# Tracing antibody substitutions against a PqqD family protein

The target is a PqqD family protein from an Acidobacteriota bacterium.

Target sequence (residues cited without a prefix): MLESATPIPFEHVISTAFDQGEGVLVDLNSKQYYQLNETAMLVWTCLEKQEPLPEIINKMTEAYEVSSDRAAASVEKILKEFEAQRLVHSKA

Starting antibody Fv (heavy chain H: and light chain L:, each numbered sequentially): VH: QVQLKESGPDLVQPSQTLSLTCTVSGFSLTDYSVHWVRQPPGKGLEWVGTLSSSGNTKYNSALKSRLSISRDTSKNQVFLKLSSLETEDTAMYYCTRGGGGKNSVYPMDYWGQGTSVTVSS VL: DIQMTQTTSSLSASLGDRVTFSCRASQDVEILLNWYQQKPDGTVKLLIFYASYLLSGVPSRFSGSGSGTDYSLTIANLEQEDFATYFCQQMGDGPYTFGSGTKLEIK

This is the structural model for those sequences.
Amino acid sequence: MLESATPIPFEHVISTAFDQGEGVLVDLNSKQYYQLNETAMLVWTCLEKQEPLPEIINKMTEAYEVSSDRAAASVEKILKEFEAQRLVHSKA
Amino acid sequence: QVQLKESGPDLVQPSQTLSLTCTVSGFSLTDYSVHWVRQPPGKGLEWVGTLSSSGNTKYNSALKSRLSISRDTSKNQVFLKLSSLETEDTAMYYCTRGGGGKNSVYPMDYWGQGTSVTVSS
Amino acid sequence: DIQMTQTTSSLSASLGDRVTFSCRASQDVEILLNWYQQKPDGTVKLLIFYASYLLSGVPSRFSGSGSGTDYSLTIANLEQEDFATYFCQQMGDGPYTFGSGTKLEIK
């Protein structure tokens, strides 16, 4: 089984974390904001630390007491949303 | 619940060193940066310097030669030392919370009440 | 250093009015522009950052706009607590400079 490379946040996308775990991203090129709930912000923070996908899933299961399968599905959905908004790039 | 509180002397003499303490609660100094900002009487706000969550400092170039910012993370305290005081250093001094992690452009979202410092002979 | 200009030092307005504060940077600050409210007792609160993002808990009658070098803060339907001094601040490049402030006074 090949290890998937997690996507990498663009340097021009700045994150802001709030006290309740939610946050906002600002894209300095497009001048647009993206509001992130607690789960999306957790994933984004892991990407900034370049954590591998299994660690992101593990942190999701610890934070929300959900199964690994549900955490993986949620993380995949969130990553697809980040990719669709061009907030991250893929590196082989 | 996030709070910052400045403390220190209210009257100091020229040429002395100002020592101020910012005591924080509701967050960790290893998670968020802290700024010092001052306001001379009847004037606007002036950024003094920043202590990042990693412990690095950034100073206003006009003050850099006289300025030292440090912390004690176990006591939740940030310190400001400004040497060779001049009467122009008379101001209200605030400490503020900045961004966490790598977000160096995050605004100052929580401010202390300020402490008044008069530099007079 | 980036200079922040608020050319109006004071504005007079009545309750219920709409007012707009202007802020100009000496160079492009790429929406890294904040607005703060300072009450007469010296307390300071963040209102808006990234030029137009309203901090949670700030009333929706506050709004920010602008890009490049020109930025504005607008307060609709002024309330008693809104009479204060308003500062812009850039964080595009250090030192993180503030405007001189615009005081909003009751007419």

All structures and binding outcomes here are computed predictions, not measurements.

## Variant 1: H:Tyr32→His + L:Ile31→Asp

This pair is predicted to diminish binding. In the starting design, L:Ile31 rests against target Lys31, while H:Tyr32 only grazes Asp19. The variant has no reliable pose, so its contacts are unknown. Aspartate might seem a natural partner for lysine, but it may sacrifice nonpolar contact with the lysine's long carbon chain. The starting design remains the running best.

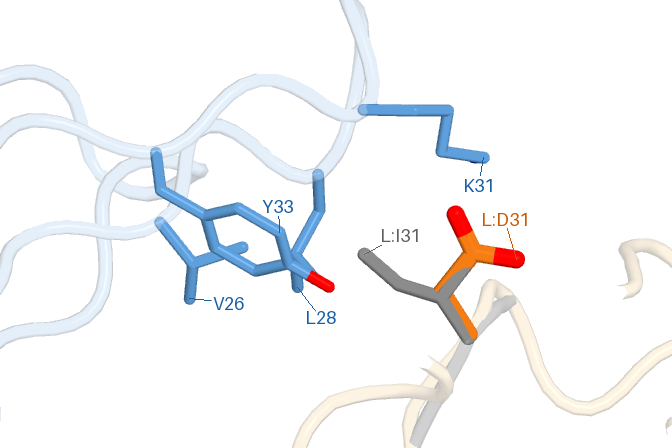
L:Ile31→Asp is overlaid on the earlier pose, with the old side chain gray, the new one orange, and target Val26, Leu28, Lys31 and Tyr33 blue. These views use one predicted model apiece and draw its polar contacts as dashes; only those that persist from model to model count as bonds in the text.

## Variant 2: H:Ser104→His + L:Ser52→Gly

The modelled interface improves. L:Ser52 hydrogen-bonds to target Tyr33, and glycine maintains a link through its backbone. Neither residue at H:104 holds a steady target contact. Elsewhere, L:Phe49 gains packing against Thr16 and Val24, and L:Tyr50 against Ile14, while H:Asn103 loses its hydrogen bond to Thr16. Glycine may let CDR-L2 settle closer, though its effect is not isolated. Both substitutions carry forward.

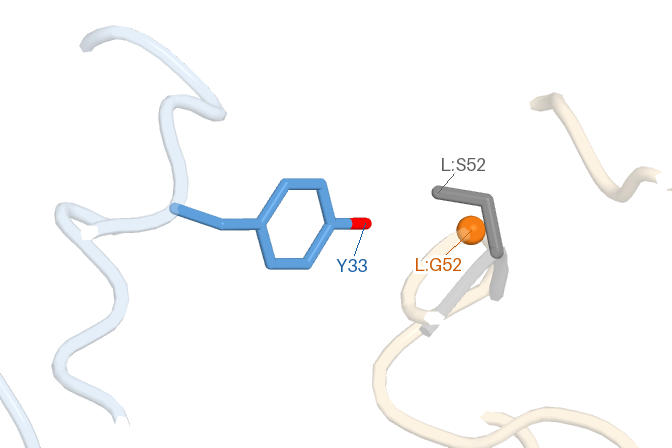
L:Ser52→Gly is shown beside target Tyr33.

## Variant 3: L:Leu32→His + L:Tyr53→Arg

The result is a large predicted loss. L:Tyr53 lies against target Phe18, Val24 and Tyr33, and L:Leu32 brushes Ile14 and Leu28. No dependable pose emerges for the variant. Presenting charged or polar groups to these largely hydrophobic surfaces plausibly strips them of water without supplying good partners. Neither substitution is kept.

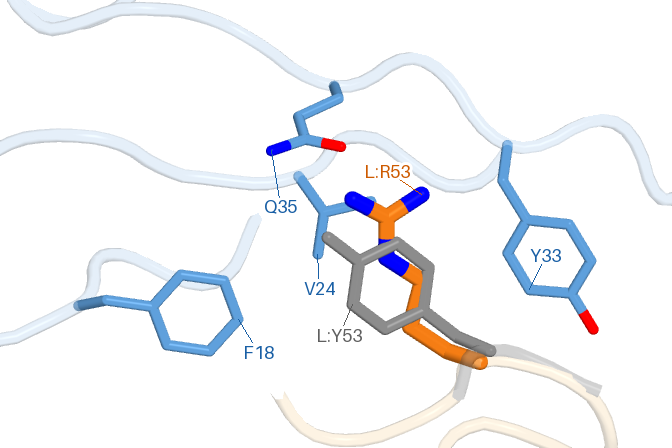
L:Tyr53→Arg is placed on the earlier pose near target Phe18, Val24, Tyr33 and Gln35.

## Variant 4: L:Leu32→Met + L:Tyr50→Met

This variant is predicted to bind better. L:Met32 packs against target Leu28, which leucine hardly reaches. L:Met50 keeps the Val26 contact and the backbone hydrogen bond to Tyr33, but gives up tyrosine's wider packing and its bond to Thr16.

Meanwhile, the H:Val105 backbone bonds to Thr16, and H:Pro107 and L:Leu55 meet Phe18 as L:Tyr53 leaves it. The flexible methionines may allow neighboring loops to fit better. Both join the running best.

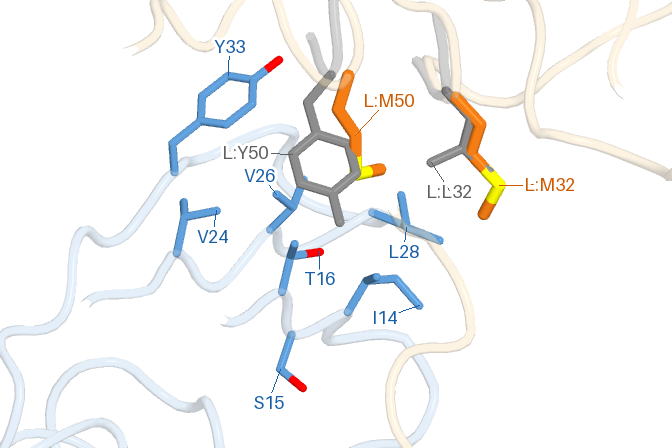
L:Leu32→Met + L:Tyr50→Met appear with target residues including Thr16, Val26, Leu28 and Tyr33.

## Variant 5: H:Arg97→Leu + L:Met50→Arg

The combination is computed to be strongly unfavorable, and the variant cannot be placed with confidence. Leucine cannot reproduce the salt bridge from H:Arg97 to target Asp19, and arginine brings a charge to where L:Met50 touches hydrophobic Val26. Either change could be responsible. The running best stays as it is.

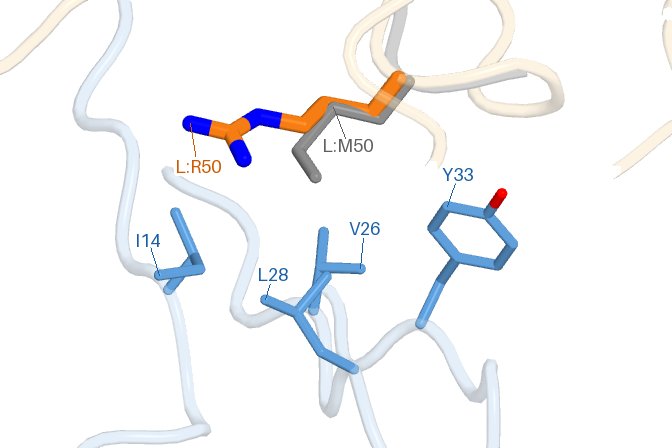
L:Met50→Arg is overlaid on the earlier pose near target Ile14, Val26, Leu28 and Tyr33.

## Variant 6: H:Lys102→Arg + L:Ile31→Ala

The modelled interface deteriorates sharply, leaving no trustworthy pose. H:Lys102 sits against target Lys49, and arginine would preserve that meeting of positive charges. L:Ile31 contacts Leu28 and Lys31, which alanine is probably too short to span. The two effects cannot be separated, and both substitutions are dropped.

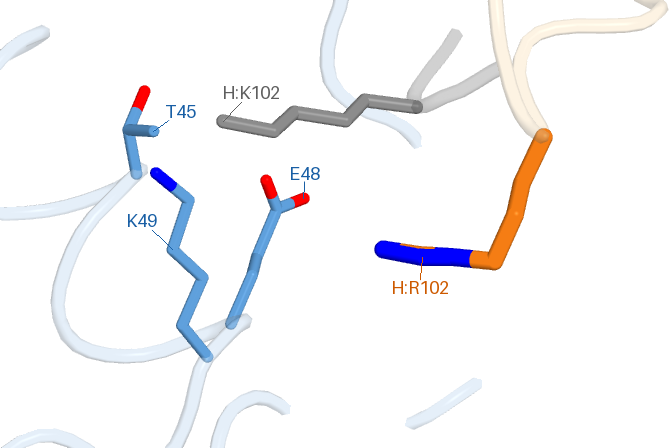
H:Lys102→Arg is set on the earlier pose beside target Thr45, Glu48 and Lys49.

## Variant 7: L:Glu30→Ile + L:Gly52→Ala

This variant is predicted to bind worse. Where L:Glu30 only skims target Leu28, isoleucine packs against Val26 and Lys31, but L:Ala52 loses glycine's backbone bond to Tyr33. The pose shifts, adding some light-chain packing while separating H:Arg97 from Asp19, H:Pro107 from Phe18 and L:Ile31 from Leu28. The new hydrophobic contacts apparently fail to repay those losses, and the running best is unchanged.

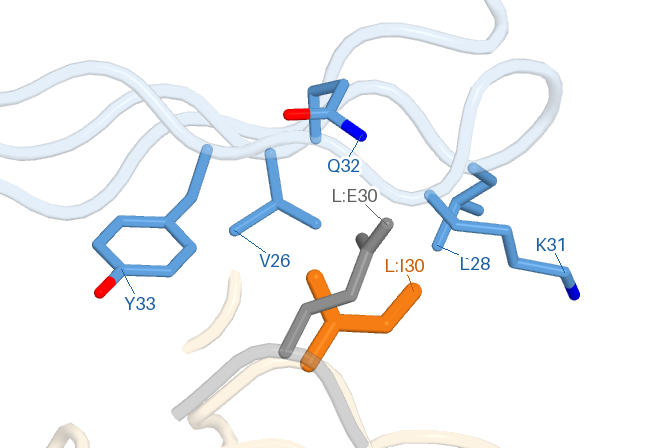
L:Glu30→Ile appears near target Val26, Leu28 and Lys31, with the old binder laid onto the new pose.

## Variant 8: H:Tyr106→Ala + H:Tyr110→Glu

These substitutions bring a predicted loss. Alanine removes the packing of H:Tyr106 against target Thr16, although H:Pro107 now touches that residue. Glutamate replaces the hydrogen bond from H:Tyr110 to Asp19 with a negative charge close to that same acid. Reduced packing and repulsion are both plausible costs. Neither change carries forward.

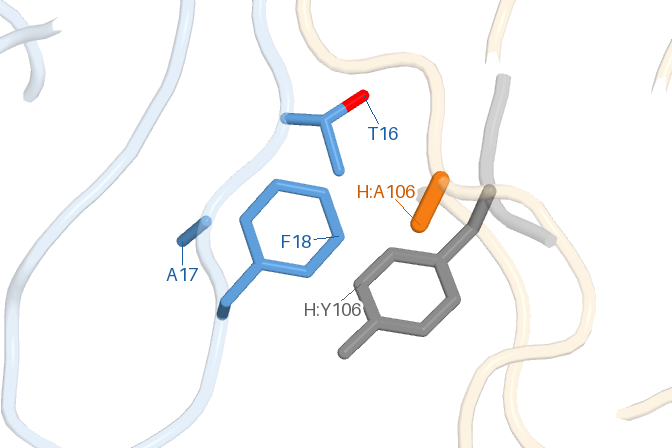
H:Tyr106→Ala is shown with target Thr16, Ala17 and Phe18.

## Variant 9: H:Tyr110→Trp + L:Tyr53→Ser

The pair is predicted to diminish binding greatly. In the running best, H:Tyr110 hydrogen-bonds to target Asp19, and L:Tyr53 covers Val24 and Tyr33. Tryptophan lacks the hydroxyl and serine lacks the broad ring, so both interactions may suffer, though there is no reliable pose to check. The variant is set aside.

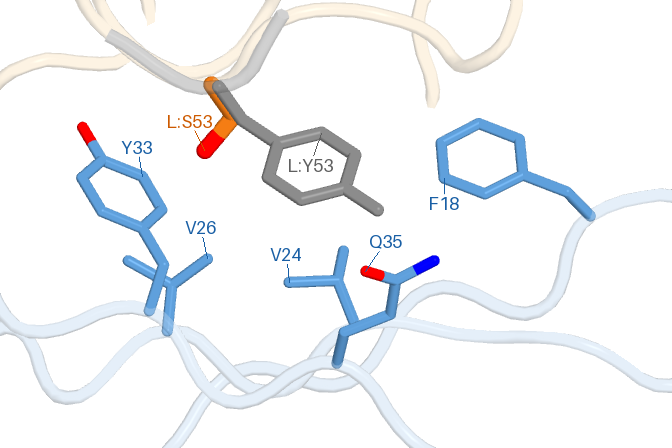
L:Tyr53→Ser is overlaid on the earlier pose near target Phe18, Val24 and Tyr33.

## Variant 10: H:Tyr32→Trp + L:Phe49→Asn

This variant is predicted to bind far worse, and its placement is uncertain. The framework residue L:Phe49 lies against target Thr16, Phe18 and Val24, while H:Tyr32 has only marginal contact with Asp19. A polar amide may suit that mostly nonpolar patch poorly, or tryptophan may crowd its surroundings. The running best holds.

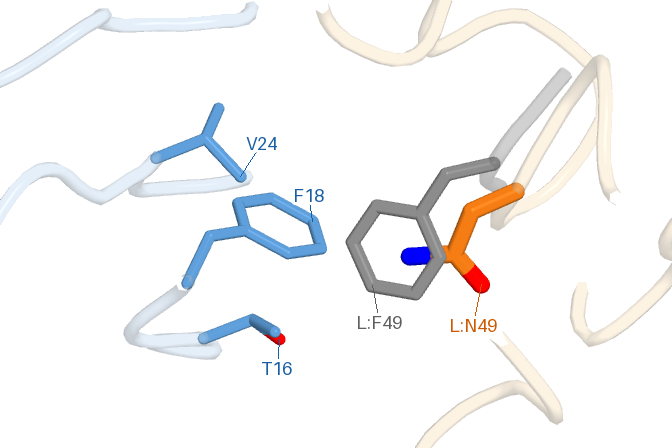
L:Phe49→Asn is placed on the earlier pose beside target Thr16, Phe18 and Val24.

## Variant 11: L:Ile31→Met

This substitution is predicted to boost binding. Methionine retains isoleucine's contacts with target Leu28 and Lys31 and also reaches Tyr33. Because nothing else is substituted, the gain belongs to this position, probably because a longer, unbranched side chain covers more of the patch. L:Met31 enters the running best.

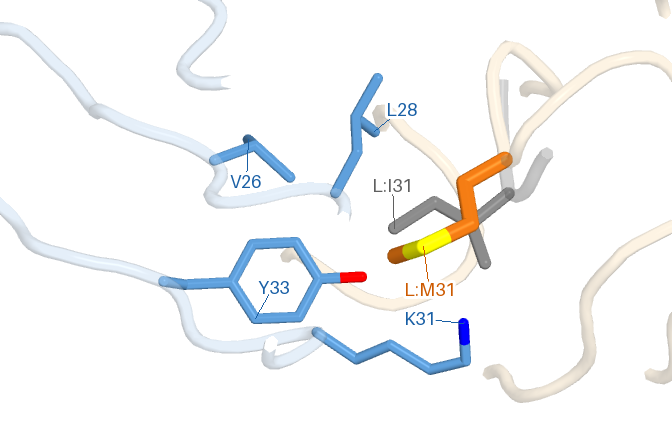
L:Ile31→Met is shown among target Val26, Leu28, Lys31 and Tyr33.

## Variant 12: H:Lys102→Tyr + H:Val105→Tyr

A large predicted loss follows, with no credible pose. Replacing H:Lys102 removes a like charge near target Lys49, which might be expected to help. However, H:Val105 touches Ile14 and bonds through its backbone to Thr16, a close approach that a bulky ring could obstruct. Both tyrosines are discarded.

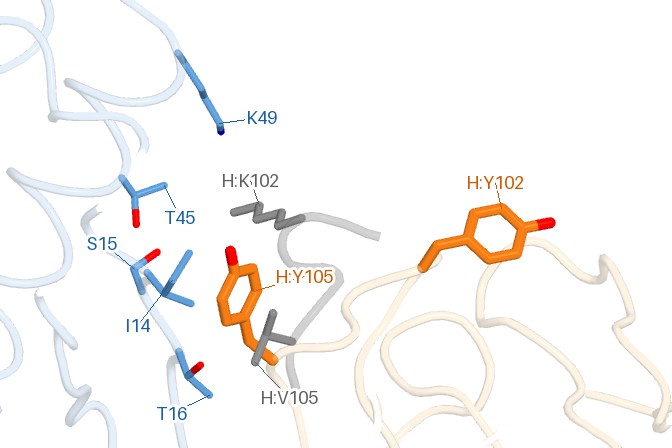
H:Lys102→Tyr + H:Val105→Tyr are overlaid on the earlier pose near target Ile14, Thr16 and Lys49.

## Variant 13: L:Met31→Trp + L:Phe49→Gly

The combination is computed to be favorable. L:Trp31 spreads over target Val26, Lys31, Gln32 and Tyr33, leaving Leu28 to L:Glu30, which also forms a salt bridge with Lys31. L:Gly49 surrenders phenylalanine's packing and merely grazes Phe18, while L:Met50 picks up Thr16.

On the heavy chain, H:Tyr32 and H:Arg97 lose their bonds to Asp19, and H:Lys102 is no longer close to Lys49. Adding bulk at one site while removing it at another may reseat the antibody; evidently neither L:Phe49 nor the H:Arg97 salt bridge is indispensable. This becomes the running best.

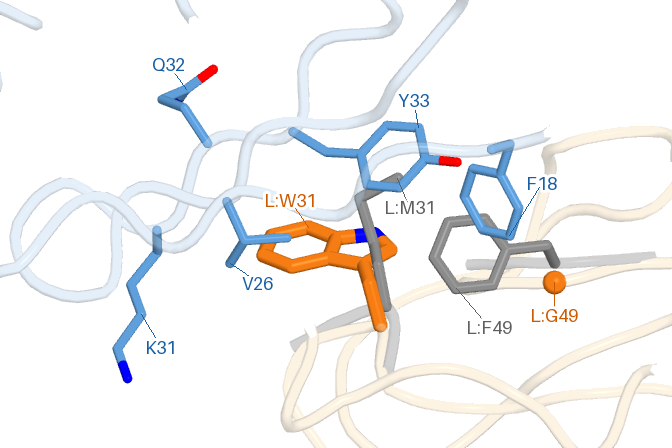
L:Met31→Trp + L:Phe49→Gly appear with target Phe18, Val26, Lys31, Gln32 and Tyr33, the old binder laid onto the new pose.

## Variant 14: L:Ser56→Ile

The modelled interface deteriorates severely. L:Ser56 hydrogen-bonds to target Asp19 through both backbone and side chain, and rests against Gln20. The isoleucine variant yields no convincing pose. A likely explanation is that it removes the hydroxyl and pushes a branched, nonpolar group against a carboxylate. Serine stays.

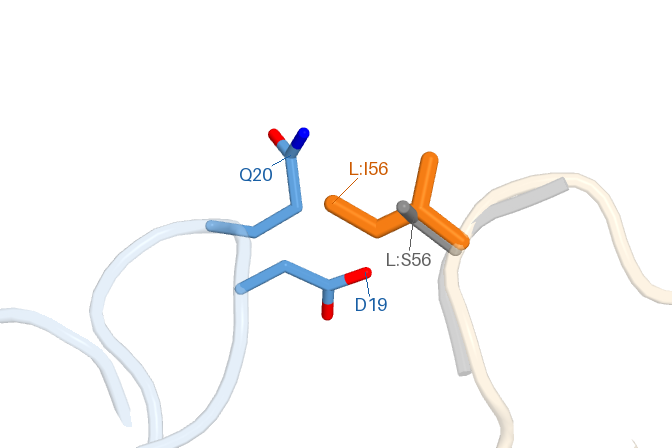
L:Ser56→Ile is set on the earlier pose beside target Asp19 and Gln20.

## Variant 15: L:Met32→Phe + L:Tyr53→His

Predicted binding is essentially unchanged. L:Phe32 trades a faint contact with target Leu28 for packing against Ile14. L:His53 still touches Phe18 and Glu22 but lacks tyrosine's hydrogen bonds to Asp19 and Glu22. Backbone bonds from H:Val105 to Thr16, L:Gly52 to Gln35 and L:Ser56 to Asp19 also disappear, and H:Asp109 approaches the like-charged Asp19. The new packing may offset these costs. The running best is retained.

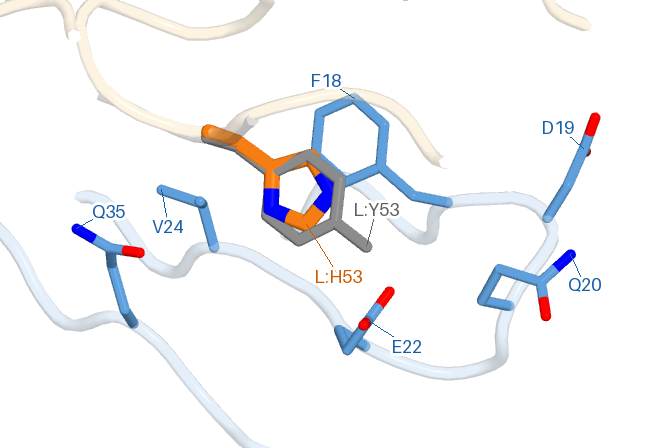
L:Tyr53→His is shown with target residues including Phe18, Asp19 and Glu22.

## Variant 16: H:Val105→Ile + L:Gly52→Asp

This pair is computed to be highly unfavorable. H:Ile105 touches target Ile14 but loses valine's backbone bond to Thr16. L:Asp52 replaces glycine's backbone bonds to Tyr33 and Gln35 with hydrogen bonds of its own, and packs against Tyr33. The contacts do not readily explain so large a loss, although side-chain bonds may be poor replacements for a close backbone fit. Neither substitution is adopted.

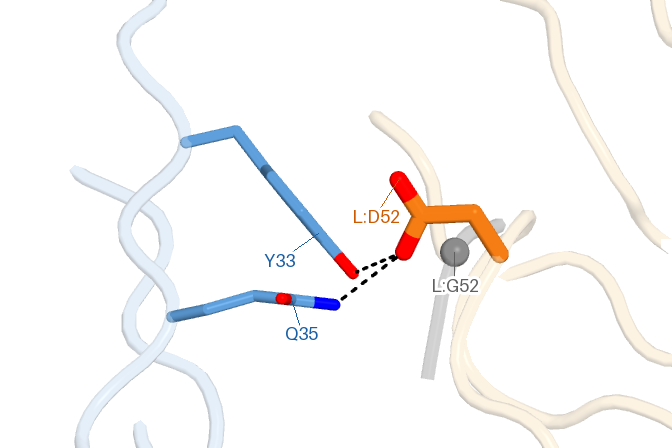
L:Gly52→Asp appears beside target Tyr33 and Gln35.

## Variant 17: H:Lys102→Arg + L:Tyr53→Val

The variant is predicted to bind worse. H:Arg102 forms a salt bridge with target Glu48, which lysine only brushes. L:Val53 keeps contact with Phe18 and Glu22 but cannot supply tyrosine's hydrogen bonds, and the backbone bonds lost in variant 15 vanish again. The salt bridge seems insufficient compensation, and the running best stands.

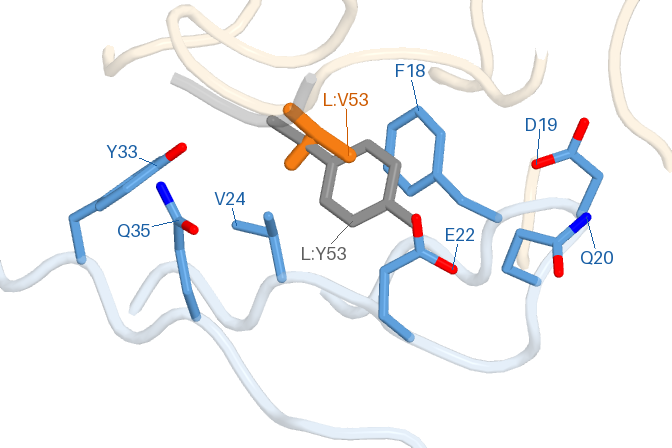
L:Tyr53→Val is shown near target Phe18, Asp19, Glu22 and Val24.

## Variant 18: L:Tyr53→Ile

On its own, this substitution gives a predicted loss. Isoleucine retains packing against target Phe18 and Glu22 and adds Val24 and Gln35, while L:Leu55 meets Phe18. Yet tyrosine's hydrogen bonds to Asp19 and Glu22 are gone, along with the same backbone bonds from H:Val105, L:Gly52 and L:Ser56. This suggests that the polar network is worth more than extra hydrophobic contact. Tyrosine is kept.

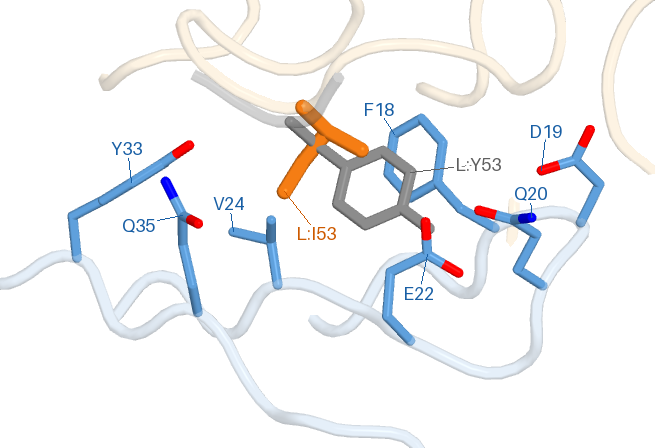
L:Tyr53→Ile appears with target residues including Phe18, Asp19, Glu22, Val24 and Gln35.

## The overall best design

Variant 13 is the overall best, with a confidently modelled interface and a large predicted gain over the start. It carries H:Ser104→His + L:Ile31→Trp + L:Leu32→Met + L:Phe49→Gly + L:Tyr50→Met + L:Ser52→Gly.

Final sequence: VH: QVQLKESGPDLVQPSQTLSLTCTVSGFSLTDYSVHWVRQPPGKGLEWVGTLSSSGNTKYNSALKSRLSISRDTSKNQVFLKLSSLETEDTAMYYCTRGGGGKNHVYPMDYWGQGTSVTVSS VL: DIQMTQTTSSLSASLGDRVTFSCRASQDVEWMLNWYQQKPDGTVKLLIGMAGYLLSGVPSRFSGSGSGTDYSLTIANLEQEDFATYFCQQMGDGPYTFGSGTKLEIK

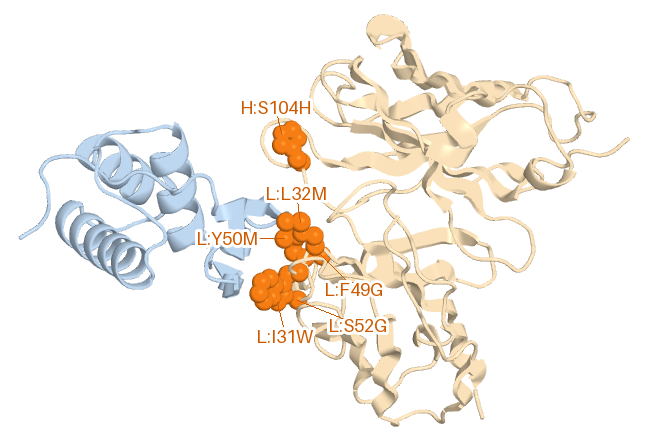
The whole final complex shows the target in pale blue and the binder in pale orange, with side chains that differ from the start as orange spheres.

## What this target wants from a binder

The predictions favor covering the target's strands with hydrophobic side chains, secured by hydrogen bonds. At L:31 they favor a large, mostly nonpolar residue over Val26, Lys31 and Tyr33: methionine, or tryptophan accompanied by L:Gly49. Next door, acidic L:Glu30 pairs with Lys31. Flexible L:Met50, introduced with L:Met32, covers Thr16, Phe18 and Val24, while the rings of H:Tyr106 and H:Pro107 also meet Phe18.

Around Asp19 and Glu22, the models favor hydrogen-bond donors, namely aromatic L:Tyr53 and small L:Ser56. Histidine at L:53 breaks even when paired with L:Phe32. Compact L:Gly52 and H:Val105 provide backbone bonds, the former to Tyr33 and Gln35 and the latter to Thr16, and H:Asn103 bonds to the backbone of Ala17.

The clearest thing to avoid is replacing L:Tyr53 or L:Ser56 with an aliphatic residue. With less certainty, because the substitutions come in pairs, the predictions also disfavor small or acidic residues at L:31, larger ones at L:52 or H:105, arginine at L:50 or L:53, asparagine at L:49, and added negative charge beside Asp19.